Interviewer: The starting design is a nanobody against RibT, a riboflavin biosynthesis protein from Bacillaceae.

The target sequence is: MLIPYKKEYEKIAMGLLSFMPGEKKVQKIQQTIDHYRASNTWHLYLWRNEDGRFVGVVGVEESDDCVYLRDLTVDPSYRNEGIANKMVKDTEVLWKTELTGTTTTHYFLEHCKEKDKHEKKGES

The nanobody sequence is: QLQLVESGGGLVQAGGSMRLSCAASRNSNISSMGWHRQAPGKQRELVAKINRYGTYYADSVKGRFTISRDNTKNTVYLQMNSLKVEDTAVYYCAALDGDEFELYWGQGTQVTVSS

The two are predicted to dock like this:
């Protein structure tokens, strides 16, 4: 279930964002969260599973013509459970549009959309 | 961990050709592969991408660059023809492991186009 970011979730969100590839300095992750908090067009959501644990993060940027996927991660212990696909799908429902990928996030987005369309021809 | 091993970079004269290769170190379910580049003072940009449904090219390289994939070797190639000085950059390979849901990057290879 998608839960809008709140300040009380900051430590949890920082922990989840630390799973993303690249630099994992606390200061850099904090800057990312601060940007979402200060922006009217950047929005951060957490994914809460059935056990009430936060296991994923999705961030978007609202634009005039589209909604960009800026951040997407799932706790490594919960990967291969289709959580990323659910987060993308529910985010698209919430925003009433398909998400647009960036130079990096388009890889994840395309993979998620392929799994949604057809499992019997998912790979070649 | 999946490792990407790039090869083929170097120095070439403008108008020349060069082929880059990127091999995945393990048999993984690789969803898609792409080439990115970063010129001095610029942000990294997507150059070309290939998945099971087709290819994508940046406008600046359409008609000059061709991406291809050899699934039997888990290798992606970038054939670069009619090279220009503005193609000078570090070229990075990227691959999405569809099972692990993780994007891997190579170390990069320098391509220098001299006039």
């Amino acid at each position: 279930m998608l839960i809008p970011y709140k300040k009380e979730y900051e430590k949890i969100a920082m922990g989840l964002l630390s799973f993303m590839p690249g630099e994992k300095k606390v200061q850099k992750i904090q800057q990312t969260i601060d940007h979402y908090r200060a922006s009217n067009t950047w929005h951060l959501y957490l994914w809460r599973n059935e056990d009430g644990r936060f296991v994923g993060v999705v961030g978007v940027e609202e634009s005039d013509d589209c909604v960009y996927l800026r951040d997407l991660t799932v706790d490594p212990s919960y990967r291969n459970e289709g959580i990323a696909n659910k987060m993308v799908k529910d985010t698209e429902v919430l925003w009433k549009t398909e998400l647009t990928g960036t130079t990096t996030t388009h890889y994840f987005l395309e993979h998620c959309k392929e799994k949604d369309k057809h499992e019997k021809k998912g790979e070649s | 961990q999946l490792q990407l091993v790039e090869s083929g970079g170097g120095l070439v004269q403008a108008g020349g050709s060069m082929r880059l290769s990127c091999a995945a170190s393990r048999n993984s379910n690789i969803s898609s592969m792409g080439w990115h580049r970063q010129a001095p003072g610029k942000q990294r940009e997507l150059v070309a991408k290939i998945n099971r449904y087709g290819t994508y090219y940046a406008d600046s390289v359409k008609g000059r660059f061709t991406i291809s994939r050899d699934n039997t070797k888990n290798t992606v190639y970038l054939q670069m023809n009619s090279l220009k000085v503005e193609d000078t950059a570090v070229y990075y390979c990227a691959a999405l492991d569809g099972d692990e849901f993780e994007l891997y990057w190579g170390q990069g290879t320098q391509v220098t186009v001299s006039s």

How does it sit?

Designer: All structures and outcomes here are computed predictions, not measurements. Numbering runs sequentially along each chain, without an antibody scheme.

The binder lies against a helical stretch of the target that includes His106, Tyr107, Phe108, Glu110 and His111. Its CDR3 supplies hydrophobic packing through Leu96, Phe101 and Leu103. In CDR2, Lys49 and Asn51 make polar contacts with target Glu110, while framework His36 hydrogen-bonds to target Tyr107. This design is our template until a variant outranks it.

Interviewer: What happens with S31T and L96I?

Designer: Binder Ser31 hydrogen-bonds to target His111, and Leu96 rests against target Tyr107, Phe108 and His111. The pair is predicted to be damaging. No reliable pose emerges. Both new side chains branch near the backbone, which may fit poorly, but their effects cannot be separated.

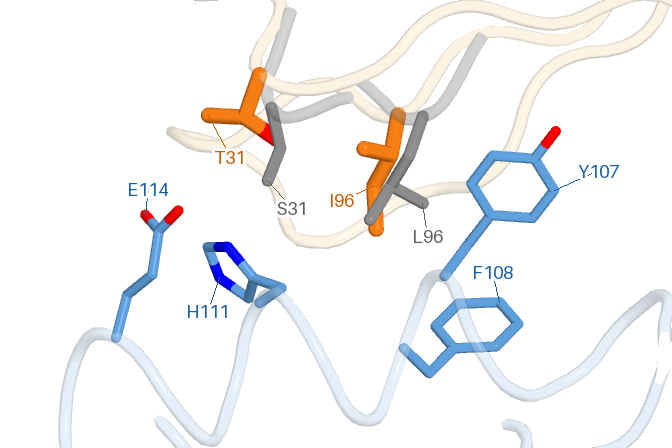
S31T and L96I near target Tyr107, Phe108 and His111, with old side chains gray, new ones orange and target residues blue. Throughout, dashed lines are the polar contacts of just the one model drawn; the description keeps to bonds found in a majority of the models.

Interviewer: And L96I with S32G?

Designer: Binder Ser32, like Leu96, lies against target Tyr107. The modelled interface deteriorates, leaving the placement uncertain. Glycine may loosen CDR1, or the isoleucine shared with the previous variant may be responsible.

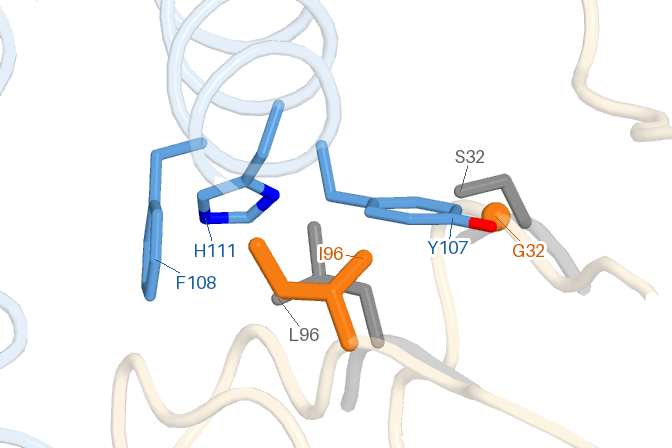
S32G and L96I beside target Tyr107, Phe108 and His111.

Interviewer: How about R52E with F101Q?

Designer: Binder Arg52 only grazes target Glu114, whereas Phe101 sits among target Leu72, Ala84, Phe108, His111 and Cys112. The predicted effect is negative, with no dependable pose. A polar amide probably fills that largely hydrophobic pocket poorly, though the charge reversal could contribute.

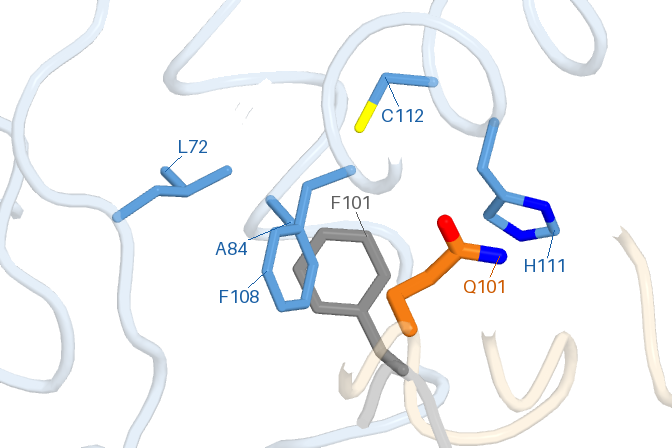
F101Q overlaid on the template's pose, with target Leu72, Ala84, Phe108, His111 and Cys112.

Interviewer: What does K49I do alone?

Designer: Binder Lys49 lies along target His106 and Tyr107, hydrogen-bonds to the histidine and forms a salt bridge with target Glu110. The variant is inferior by the score. Its contacts are unresolved, but an isoleucine side chain can make neither polar interaction, which likely matters.

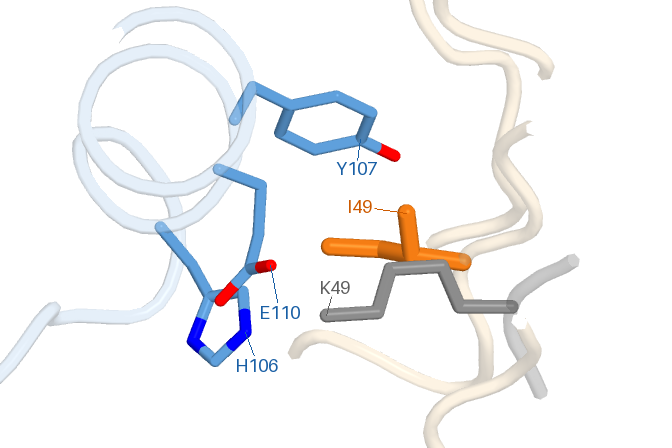
K49I beside target His106, Tyr107 and Glu110.

Interviewer: And G34L?

Designer: Binder Gly34 makes marginal contact with target Tyr107. Leucine is predicted to diminish binding. Without a trustworthy pose, I can only infer that it crowds the space the tyrosine occupies.

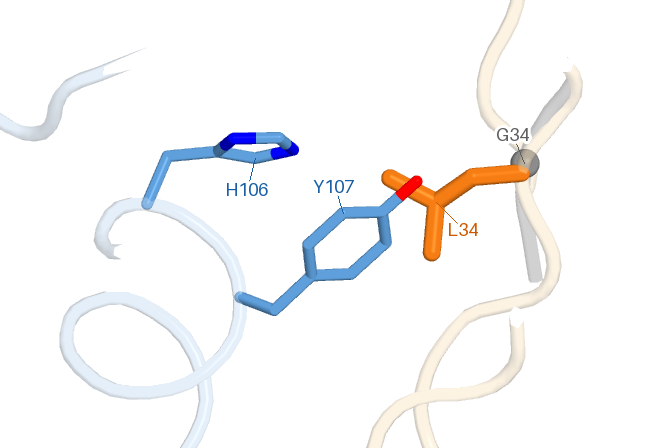
G34L overlaid on the template's pose, with target His106 and Tyr107.

Interviewer: What about L96D?

Designer: Binder Leu96 meets the rings of target Tyr107, Phe108 and His111. Aspartate is predicted to be damaging. The complex is poorly defined, and the plausible cost is burying a charge where a hydrocarbon side chain fits.

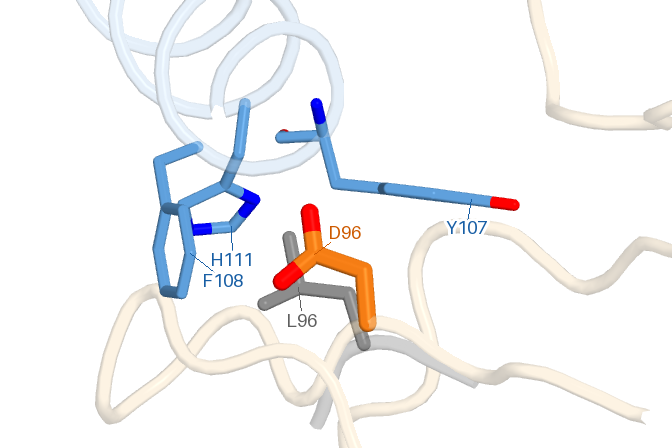
L96D overlaid on the template's pose, with target Tyr107, Phe108 and His111.

Interviewer: Suppose K49Q comes with F101Y.

Designer: Binder Lys49 pairs with target Glu110, and Phe101 occupies the pocket by target Leu72. The modelled interface deteriorates, and no clear arrangement appears. Glutamine lacks the positive charge, while tyrosine brings a hydroxyl into mostly nonpolar surroundings. Either could account for it.

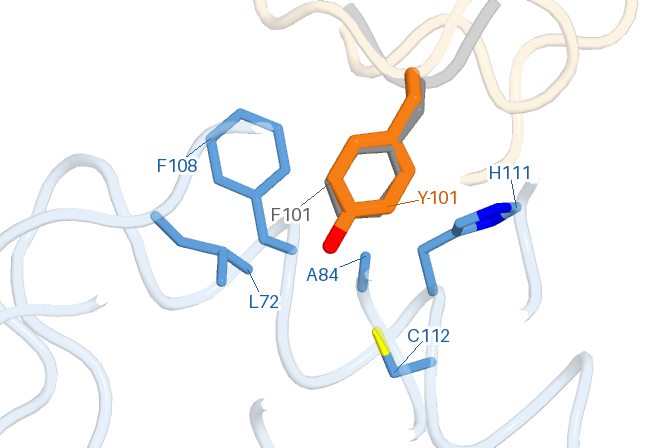
F101Y among target Leu72, Ala84, Phe108, His111 and Cys112.

Interviewer: How does L103Y fare?

Designer: Binder Leu103 leans on target Tyr107 and Phe108. The predicted effect is negative. The tyrosine cannot be placed reliably, but its larger, rigid ring may not fit where leucine does, even with aromatic neighbours.

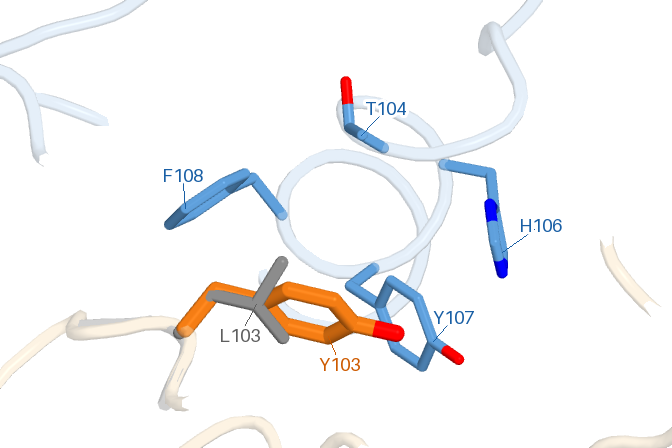
L103Y overlaid on the template's pose, with target Thr104, His106, Tyr107 and Phe108.

Interviewer: And R52S with E100G?

Designer: Binder Arg52 brushes target Glu114, and Glu100 just reaches target Arg79 and Asn80. This variant is inferior by the score and lacks a credible pose. Such faint contacts do not explain the result, though glycine might make CDR3 too flexible.

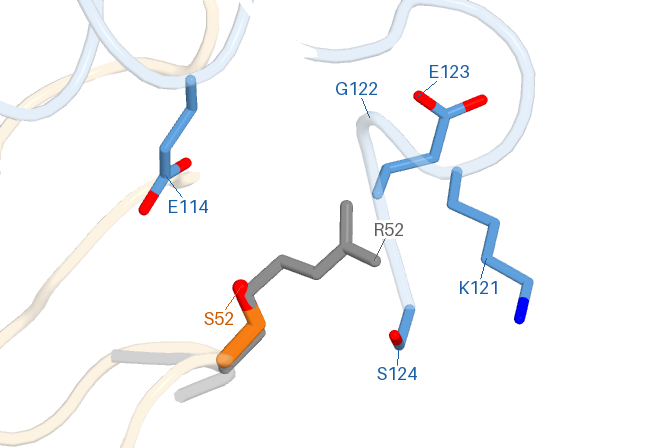
R52S overlaid on the template's pose, with target Glu114 and Lys121 through Ser124.

Interviewer: What follows from G98R and D99E?

Designer: The backbone of binder Gly98 hydrogen-bonds to target His111, while Asp99 skims target Asn80. Together the substitutions are predicted to diminish binding. The new geometry is uncertain. Glycine may permit a turn that arginine resists, but this pair does not isolate it.

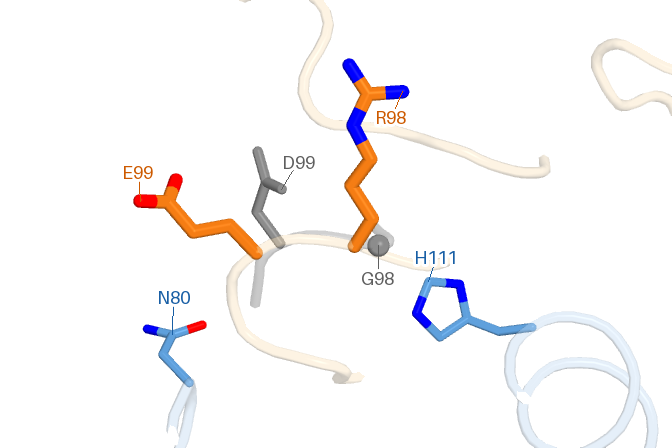
G98R and D99E near target Asn80 and His111.

Interviewer: What about S31I alone?

Designer: It replaces the binder serine that hydrogen-bonds to target His111. The modelled interface deteriorates, with no settled placement. Losing that bond could matter, as could the bulk of a branched side chain.

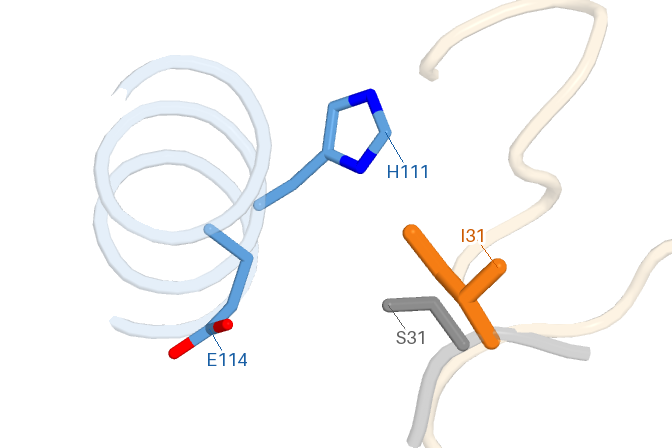
S31I beside target His111 and Glu114.

Interviewer: And F101W with E102M?

Designer: Binder Phe101 occupies the hydrophobic pocket, and Glu102 forms a salt bridge with target Arg79. The pair is predicted to be advantageous, and this variant becomes the template. Trp101 keeps target Leu72, Ala84, Phe108, His111 and Cys112 as neighbours and adds Asn85 and Lys115. Binder Met102 lies against target Arg79 without the charge pairing. The larger ring probably fills the pocket more fully, although the methionine may share the credit.

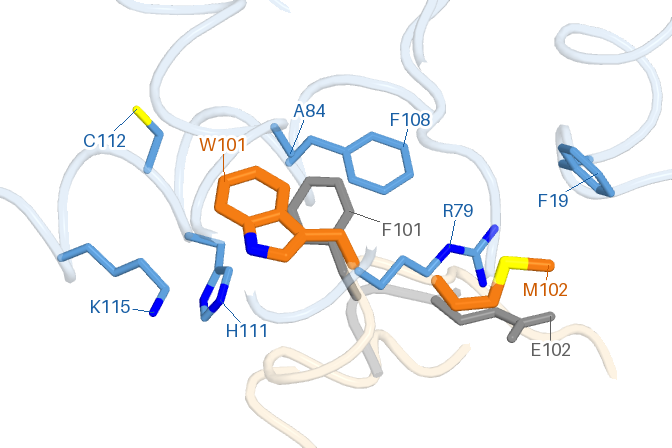
F101W and E102M with target Phe19, Arg79, Ala84, Phe108, His111, Cys112 and Lys115.

Interviewer: On that template, what do Y53N and L96N do?

Designer: Binder Tyr53 now only grazes target Glu114, while Leu96 still meets target Tyr107, Phe108 and His111. The predicted effect is strongly negative, and the pose is unresolved. As with aspartate, a polar group probably serves position 96 poorly, though losing the tyrosine may add to the cost.

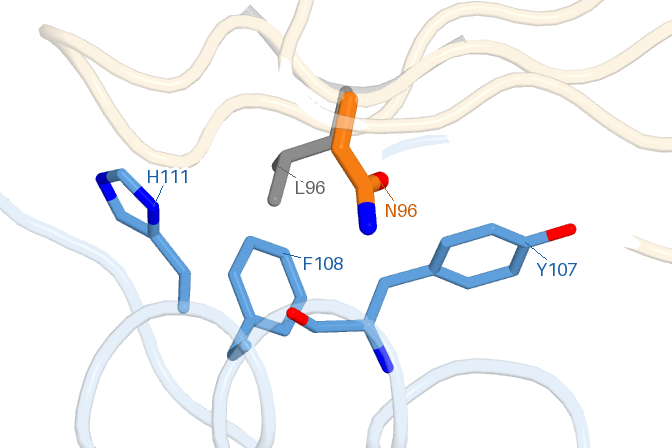
L96N overlaid on the template's pose, with target Tyr107, Phe108 and His111.

Interviewer: How about S31A with M33W?

Designer: In this template, binder Ser31 scarcely reaches target His111 and Glu114, and Met33 brushes target Tyr107. The variant is superior by the score, so both substitutions carry forward. Ala31 settles against target His111, while Trp33 still only brushes the tyrosine. Position 31 may prefer a small side chain to branched threonine or isoleucine. Tryptophan might support the binder's own loop, but its contacts offer no explanation, and neither substitution is isolated.

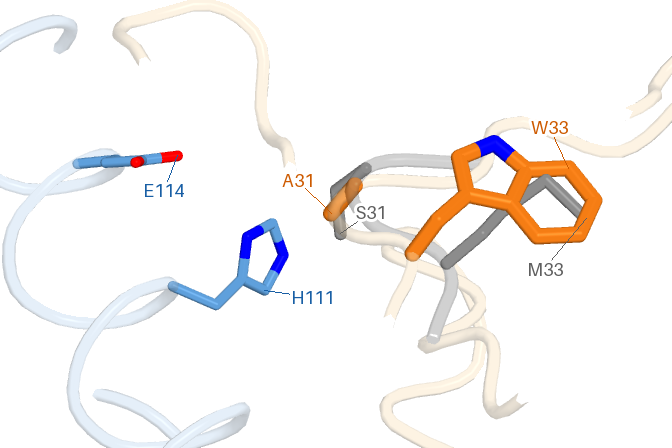
S31A and M33W with target His111 and Glu114.

Interviewer: What happens with W33A and K49H?

Designer: Binder Trp33 has little contact with target Tyr107, while Lys49 retains its bonds to target His106 and Glu110. The modelled interface deteriorates sharply, giving no usable pose. Histidine is shorter and mostly uncharged, so it probably loses the salt bridge, as isoleucine and glutamine would. Removing the tryptophan could also leave a cavity in the binder.

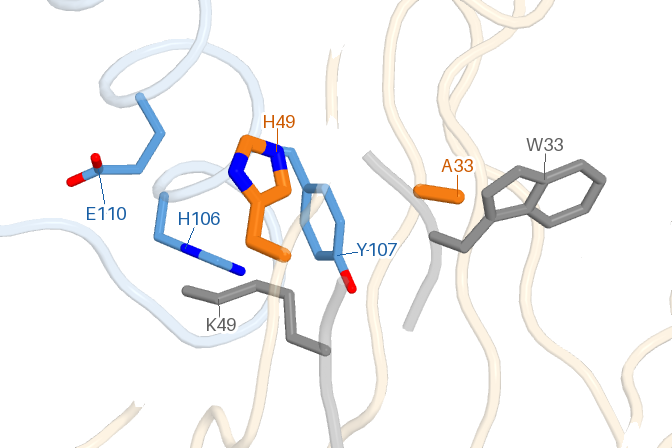
W33A and K49H with target His106, Tyr107 and Glu110.

Interviewer: And E100L?

Designer: Binder Glu100 makes only glancing contact with target Arg79. Leucine is predicted to boost binding and joins the template. It packs against target Pro76 and Arg79. Nearby, binder Met102 gains target Phe19 and Pro76 while leaving Met20, and binder Trp101 regains a contact with target Lys115 that the preceding template lacks. The proline ring and the arginine's hydrocarbon stem seem to offer more to a nonpolar partner than the arginine's charge offers to glutamate.

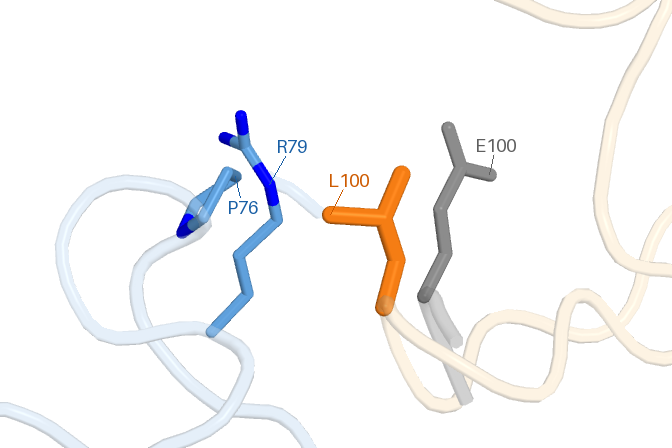
E100L beside target Pro76 and Arg79.

Interviewer: What does W101L do?

Designer: Binder Trp101 spans target Leu72, Ala84, Asn85, Phe108, His111, Cys112 and Lys115. The substitution is predicted to be severely damaging. Leucine keeps only His111. Binder Ala31 also loses target His111, and Met102 loses target Pro76. Being hydrophobic is apparently not enough: the pocket seems to need a large ring, which may also hold the surrounding contacts in place.

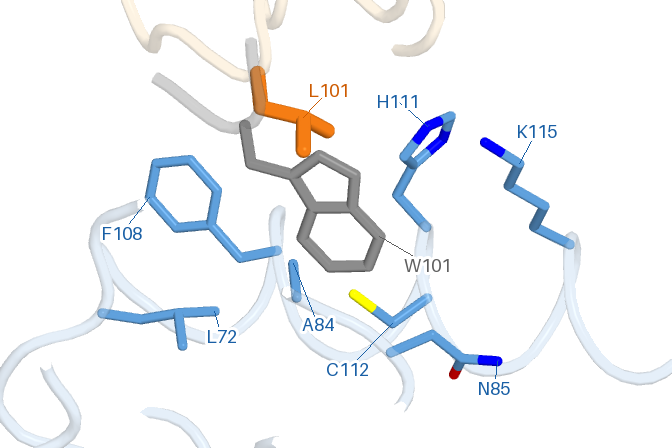
W101L among target Leu72, Ala84, Asn85, Phe108, His111, Cys112 and Lys115.

Interviewer: And W101L together with L103Y?

Designer: Binder Trp101 fills that pocket, and Leu103 rests on target Thr104, Tyr107 and Phe108. This variant is far inferior by the score, with no convincing placement. Each substitution is also unfavorable alone, so an underfilled pocket may be combining with crowding nearby.

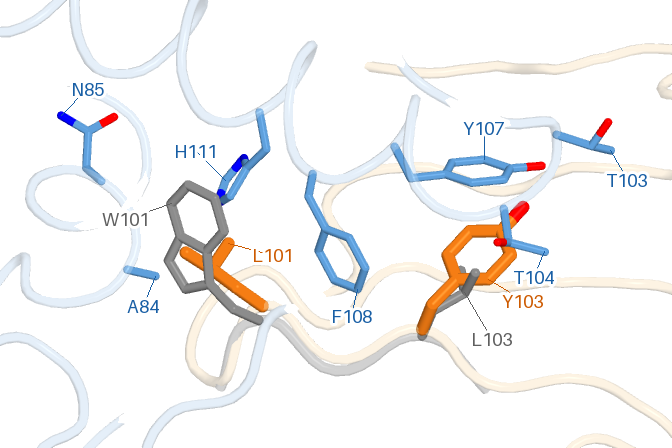
W101L and L103Y overlaid on the template's pose, with target Ala84, Asn85, Thr104, Tyr107, Phe108 and His111.

Interviewer: Which design comes out best overall?

Designer: The one carrying S31A, M33W, E100L, F101W and E102M. It is far superior to the start by the score, and its interface is predicted with moderate confidence.

Its sequence is: QLQLVESGGGLVQAGGSMRLSCAASRNSNIASWGWHRQAPGKQRELVAKINRYGTYYADSVKGRFTISRDNTKNTVYLQMNSLKVEDTAVYYCAALDGDLWMLYWGQGTQVTVSS

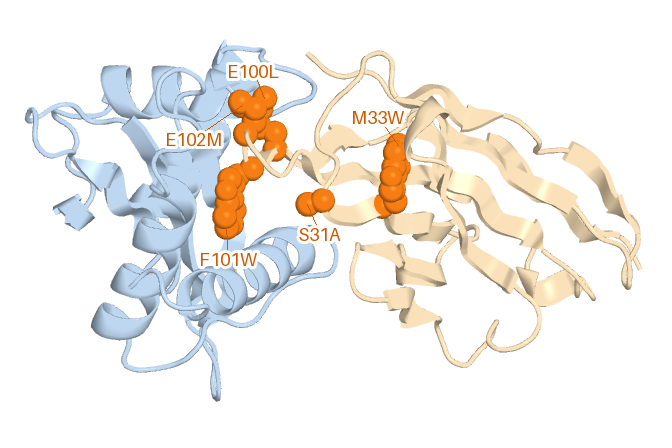
The whole final complex, with the target pale blue, the binder pale orange and side chains that differ from the start as orange spheres.

Interviewer: So what does this target want from a binder?

Designer: The predictions favor a hydrophobic CDR3 built around a large aromatic residue at 101, with tryptophan reaching into the pocket lined by target Leu72, Ala84, Phe108 and Cys112. They favor leucines at binder positions 96 and 103 against target Tyr107 and Phe108, and another at 100 against target Pro76 and Arg79. Binder Met102 extends that surface to target Phe19 and Pro21, though its separate contribution is unknown.

Beside this core, they favor keeping binder Lys49 for its polar contacts with target His106 and Glu110, a small residue at binder position 31, and glycine at 34 and probably 98. The things to avoid on the binder are polar side chains at 96, smaller or more polar ones at 101, losing the charge at 49, and added bulk at 31, 34 or 103.